The target was the acyl carrier protein of a Comamonadaceae bacterium.

Target sequence: MHKETSPMAAPADPRDFIVQLLKEKGPVPEQNIGALNFLETGLIDSFALIKFIFRIEDAYGIAFSPEEMACREIHTVDGLAQLITTKRSAPAPGEEHTA

Starting binder sequence: SDVLADALAIAVIFGGHEGPEEARRARRIARILLRDYRDRVTEEERRTLRRLKRRILRAEGREEGRRIVDEIERYLEEILRRLEQ

In silico complex, binder last:
């Protein structure tokens, strides 16, 4: 495993990674960031969300189900971070457990 | 990662912003293809989906992206129709 070129670019806390991704697109509100619905507020569009999802999957080695992507809660910083945390603790793909 | 799941996630995200009926349709297609037919989606179909995924990642502008999403949605429906015959 190489540490020099691209170890884990993602922060250990998924919330920090999500905020980092949002800041790439523009200014991010400093208050209530956890409850911010970054899609409904227009901070990012659906194309940016898709790219975020794929970057998250690659960074954390997880796979989101389409049903998880349909939930409005994951369009918030806290909701998406919680889902990432849950997926990282889950068994192999194809089985899903509620934490 | 499974490109079928990726394509279905794209369809679900965009279906959710198109309206309730489109959201339900996208979620139903995703459930059926991933739960019932995952191993029956062919390598050729996965290769096509991978190509479409690359195109949407490279798309510039909402109009180009939406056309590619429409293409993904149509292709997923085509796969489903073929498998349910």
């Amino acid at each position: 495993m190489h540490k020099e070129t691209s170890p884990m670019a993602a922060p250990a806390d998924p919330r920090d990674f999500i905020v980092q991704l949002l800041k790439e697109k523009g200014p991010v509100p400093e208050q209530n960031i956890g409850a911010l619905n970054f899609l409904e507020t227009g901070l990012i569009d659906s194309f940016a969300l898709i790219k975020f999802i794929f970057r998250i999957e690659d960074a954390y080695g997880i796979a989101f189900s389409p049903e998880e992507m349909a939930c409005r809660e994951i369009h918030t910083v806290d909701g998406l971070a919680q889902l990432i945390t849950t997926k990282r603790s889950a068994p192999a793909p194809g089985e899903e457990h509620t934490a | 990662s499974d490109v079928l799941a990726d394509a279905l996630a794209i369809a679900v995200i965009f279906g959710g912003h198109e309206g309730p009926e489109e959201a339900r349709r996208a979620r139903r297609i995703a459930r059926i293809l991933l739960r019932d037919y995952r191993d029956r989606v062919t390598e050729e179909e996965r290769r096509t989906l991978r190509r479409l995924k690359r195109r949407i990642l490279r798309a510039e502008g909402r109009e180009e992206g939406r056309r590619i999403v429409d293409e993904i949605e149509r292709y997923l429906e085509e796969i489903l129709r073929r498998l349910e015959q």

The effect of each sequence change was inferred from a predicted complex, so structures and outcomes alike were computed, not measured.

## Variant 1: L8I+H17P

The starting binder was the first template, the best design so far against which a variant was judged. In its first helix, L8 rested on target P66 and H17 grazed target L39 and S46. The predicted change in binding for L8I+H17P was a large decrease. No reliable binding mode emerged. Proline may have disturbed the helix, or isoleucine may have fitted P66 poorly.

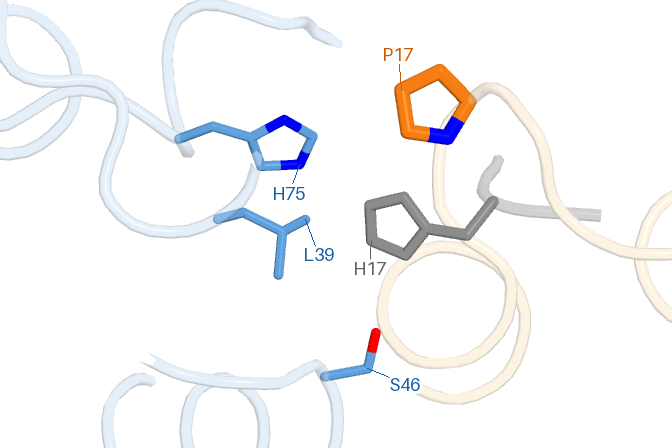
H17P near target L39, S46 and H75, with the old side chain gray, the new one orange and target residues blue. Here and below, any dashes link polar atoms that lie close in one sampled model; the text follows the consensus of the predictions, so the two can differ.

## Variant 2: A5G

Binder A5, early in helix 1, only brushed target P66. With A5G introduced, the computed verdict was essentially no change in binding, and the template was kept. Glycine remained just as marginal, while binder A9 picked up target M69. The lost methyl group probably contributed little.

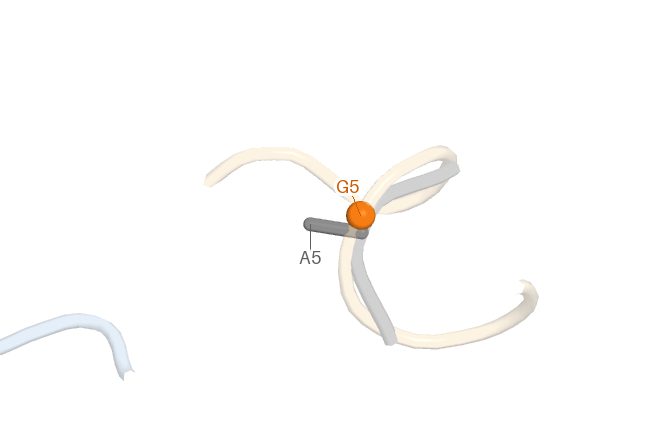
A5G, with no target residue close enough to be drawn.

## Variant 3: I56Y

I56, in binder helix 3, lay against target F47. As modeled, I56Y appeared to impair binding. Tyrosine hydrogen-bonded to the F47 backbone and touched F47, I50 and K51, and binder A9 reached M69. However, binder L8, V12 and F14 lost target P66, M69 and S46, respectively. The larger ring may have won its local contacts by shifting helix 1 out of place.

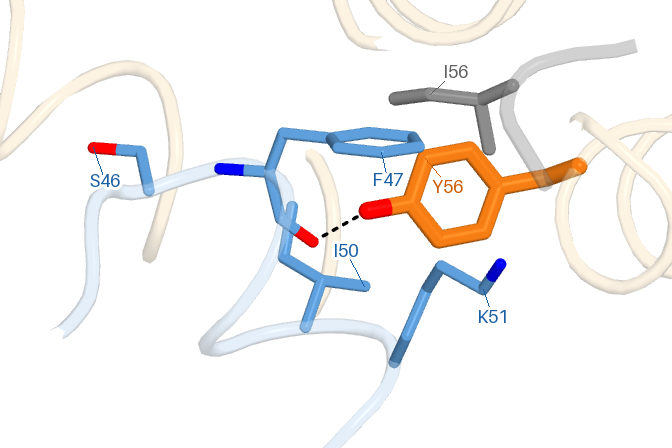
I56Y beside target S46, F47, I50 and K51.

## Variant 4: A30G

A30, in binder helix 2, sat against target P66. In terms of predicted binding, A30G was a step backward from the template. Glycine made no lasting target contact, although binder A9 again reached M69. Removing the methyl probably left a gap beside the proline ring and may also have loosened the helix.

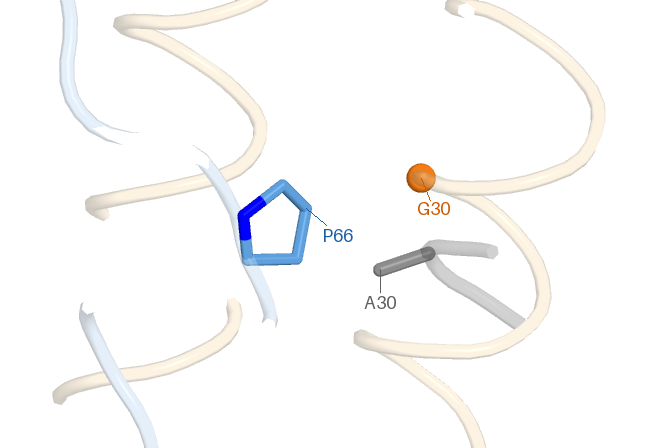
A30G beside target P66.

## Variant 5: L8I

This replacement altered only binder L8, another partner of target P66. In the prediction, L8I seemed to hurt binding. The complex could not be placed with confidence. Isoleucine matches leucine in size but branches nearer the backbone, so shape probably mattered here. The loss was smaller than in variant 1, suggesting that H17P had added a cost of its own.

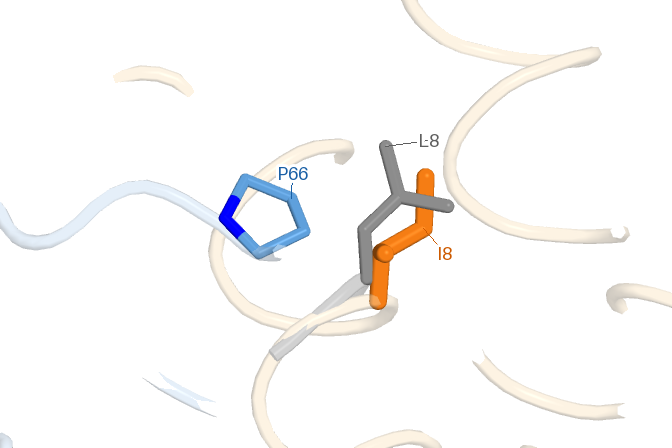
L8I beside target P66.

## Variant 6: L8F+A30L

Binder L8 and A30 met target P66 from neighboring helices. The L8F+A30L variant was predicted to bind far less tightly than the template. It had no dependable docked arrangement. Two larger side chains may have crowded the rigid proline, though neither could be blamed individually.

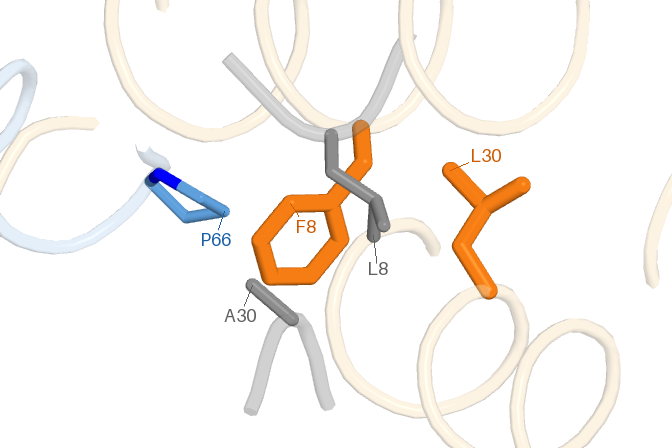
L8F and A30L around target P66.

## Variant 7: A11L

A11, in binder helix 1, had no consistent contact with the target. The computed change in binding for A11L was an increase, and this variant became the template. Leucine made no consistent target contact either, so direct contacts did not explain the gain. It may have filled space within the binder and steadied the helix facing the target.

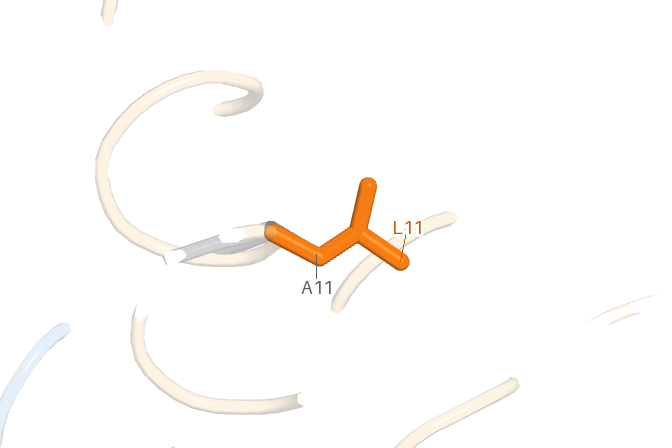
A11L, with no target residue near enough to be shown.

## Variant 8: L8Q

In the new template, binder L8 still leaned on target P66. With L8Q introduced, the predicted verdict was a severe impairment of binding. Glutamine held no stable contact with the target. Its polar amide was presumably a poor partner for proline's hydrocarbon ring. Together with L8I, this suggested a need for both nonpolar character and leucine's shape.

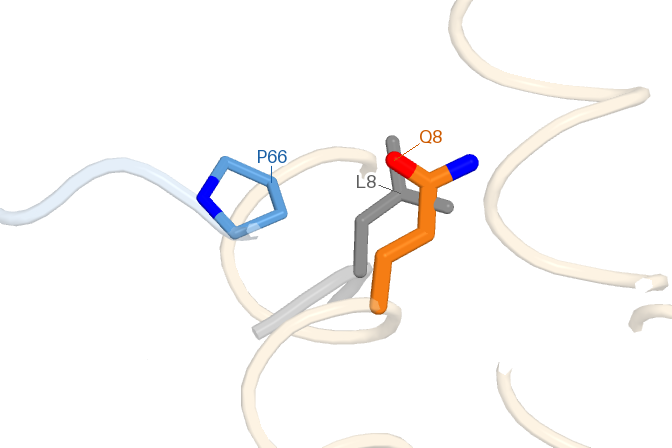
L8Q near target P66.

## Variant 9: F14W+R62Y

In this template, binder F14 in helix 1 touched target S46, while binder R62 in helix 4 lay against target D45 and formed a salt bridge with it. As modeled, F14W+R62Y appeared to enhance binding, and both replacements were carried forward.

W14 settled against target F47 and I50, and Y62 kept contact with D45 without the salt bridge. Binder I13 lost target S46, and binder H17 lost L39. The broad indole may have covered the hydrophobic F47 and I50 surface better, but neither replacement was tried alone. The salt bridge, at least, was dispensable in this combination.

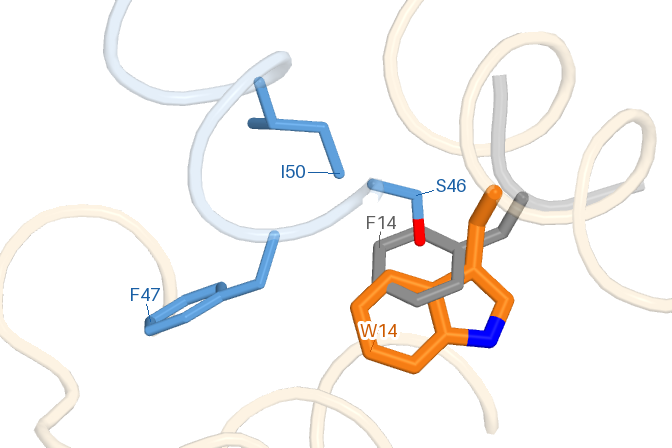
F14W beside target S46, F47 and I50.

## Variant 10: L8F+K53R

Binder L8 contacted target P66, and binder K53 in helix 3 lay against target F54. For predicted binding, L8F+K53R was a long step backward from the template. No trustworthy pose was obtained. Both variants containing L8F had now lost heavily, which cast suspicion on the bulky ring and left the effect of K53R unresolved.

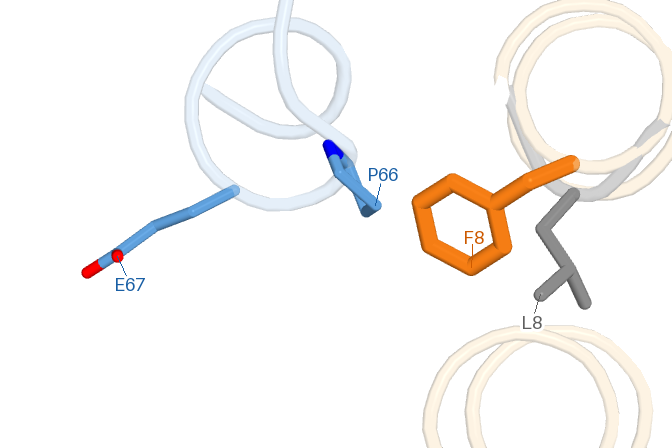
L8F near target P66 and E67.

## Variant 11: V12F

Binder V12, in helix 1, nestled against target M69 and A70. In the model, V12F seemed to hurt binding badly. Phenylalanine touched P66 and A70 instead. Binder A9 moved from P66 to M69, binder R27 lost A70, and binder H17 regained L39. The ring was probably too large for the space valine had filled, forcing its neighbors to rearrange.

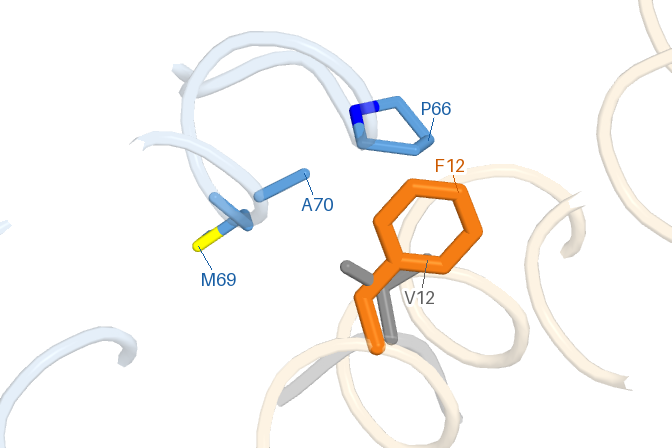
V12F among target P66, M69 and A70.

## Variant 12: L8V+W14Y

Binder L8 rested on target P66, and binder W14 covered target F47 and I50. The L8V+W14Y variant was expected to bind much less tightly than the template. Valine scarcely reached P66, tyrosine kept F47 but not I50, and binder A9 lost P66. Both smaller side chains gave up hydrophobic contact, so either or both could have caused the drop.

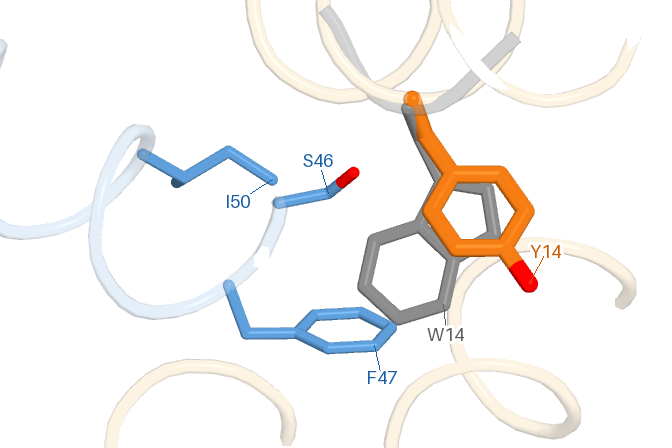
W14Y beside target S46, F47 and I50.

## Variant 13: D6S

Binder D6, in helix 1, lay against target F54 and close to the similarly charged E57. The predicted change in binding for D6S was a large decrease. Serine only skimmed those two residues, while binder I56 gained contact with F54. Any relief from charge repulsion was apparently outweighed, perhaps by the loss of aspartate's particular fit against F54.

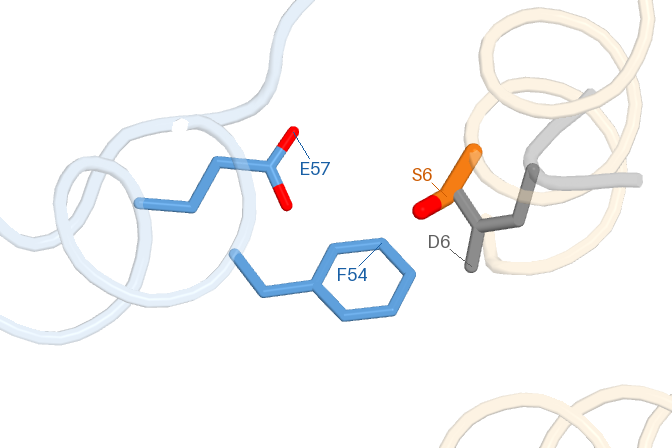
D6S near target F54 and E57.

## Variant 14: A9M

Binder A9, in helix 1, touched only target P66. With A9M introduced, the computed verdict was improved binding, and the variant became the template. Methionine retained P66 and added target F54 and M69, along with the loop residues F64 and S65. Its flexible, unbranched chain probably filled a largely hydrophobic hollow that alanine had left open.

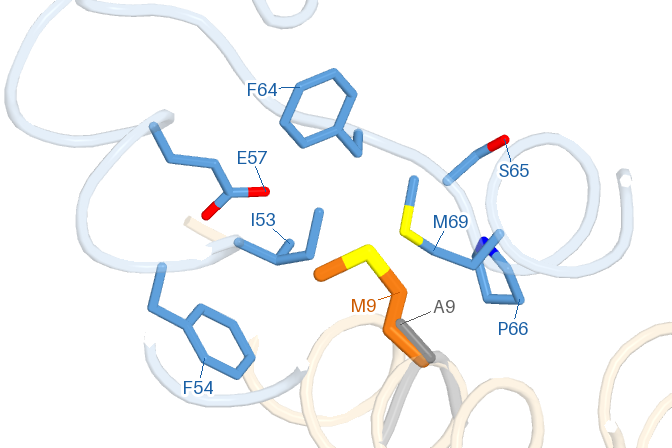
A9M among target I53, F54, E57, F64, S65, P66 and M69.

## Variant 15: A30I+A59V

Binder A30 touched target P66. Binder A59, in the loop after helix 3, touched target F47 and made a backbone hydrogen bond to K51. As modeled, A30I+A59V appeared to impair binding severely. The binder's placement became uncertain. Branched side chains may have overfilled one or both close contacts. Glycine, leucine and isoleucine at position 30 had all appeared in losing variants, though only glycine was tried alone.

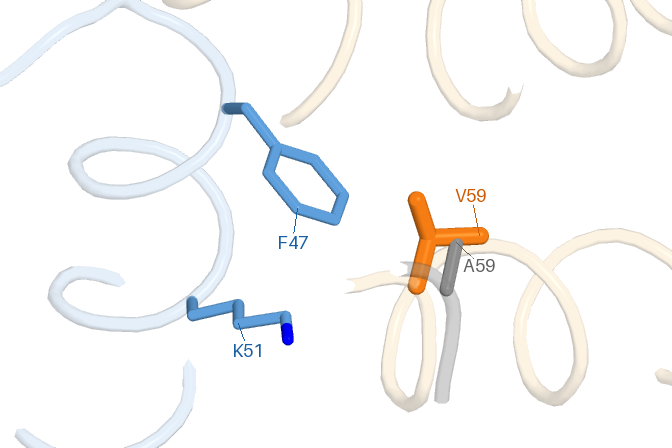
A59V near target F47 and K51, with the variant laid onto the earlier design's pose.

## Variant 16: Y62W

In this template, binder Y62 in helix 4 had only glancing contact with target D45 and S46. In terms of predicted binding, Y62W was neither a gain nor a loss, and tyrosine stayed. Tryptophan lay against D45 and F47. The closer contact brought no clear benefit, suggesting a tolerant position at the interface's edge.

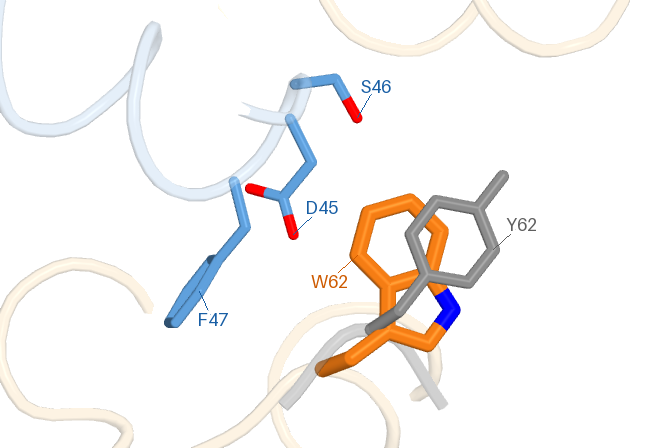
Y62W near target D45, S46 and F47.

## Variant 17: D2N+D6L

Binder D2, in the N-terminal loop, had no persistent target contact, while binder D6 sat on target F54 near E57. In the prediction, D2N+D6L seemed to hurt binding greatly. N2 also stayed clear of the target, and L6 made only faint contact with F54 and E57. Binder W14 gained target S46, but binder M9, A30 and K53 lost target S65, P66 and F54, respectively. Given the D6S result, position 6 was the likelier cause, although D2N could not be excluded.

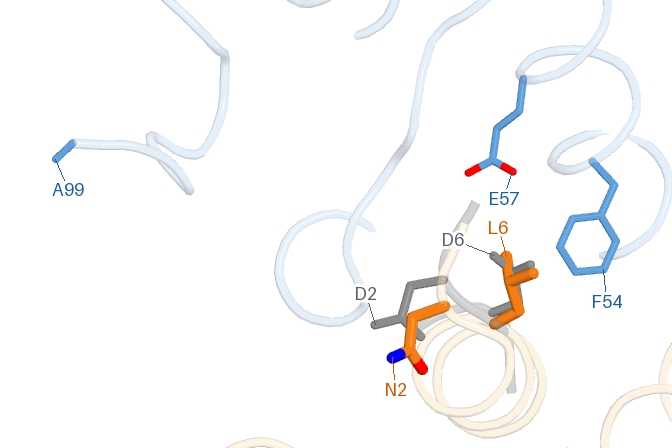
D6L and D2N, shown with target F54, E57 and A99.

## The final design

The best design was variant 14, carrying A9M+A11L+F14W+R62Y. It was predicted to bind far better than the starting binder, with a confidently modeled interface.

Final binder sequence: SDVLADALMILVIWGGHEGPEEARRARRIARILLRDYRDRVTEEERRTLRRLKRRILRAEGYEEGRRIVDEIERYLEEILRRLEQ

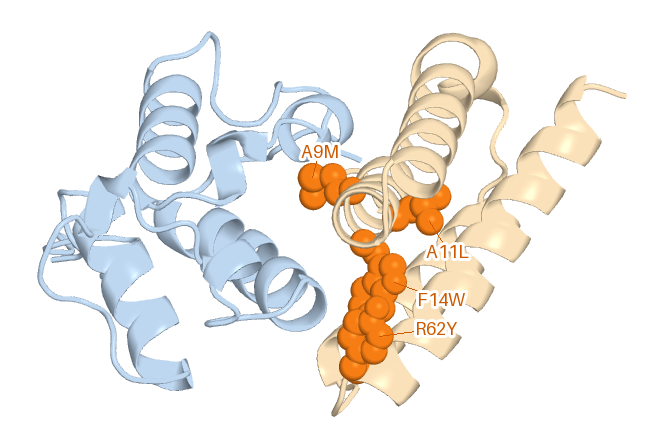
The whole final complex, with the target pale blue, the binder pale orange and side chains that differ from the start as orange spheres.

## What the predictions favored

The predictions favored a closely fitted, mostly nonpolar face on binder helix 1. Long, flexible methionine at position 9 suited the space between target F54, F64, P66 and M69. Binder I10 and I13, never varied, covered target I50 and its neighbors. Tryptophan at 14 spanned target F47 and I50, although its gain was shared with R62Y. Leucine at 11 helped without touching the target.

Around target P66, M69 and A70, the models preferred leucine at binder position 8, compact valine at 12 and alanine at 30, with binder R27 and L34 completing the patch. On the other side, binder K53, I56, L57 and A59 lined target F47, K51 and F54, with backbone hydrogen bonds from L57 and A59 to K51. Position 5 tolerated glycine, and position 62 accepted either tyrosine or tryptophan.

The predictions argued against replacing L8, putting aromatic bulk at 12 or 56, resizing A30 and, less certainly, placing proline at 17. They also favored keeping D6 despite its closeness to target E57. Extra bulk paid most clearly where the target appeared to have room for it, and a new contact or hydrogen bond did not by itself mean better predicted binding.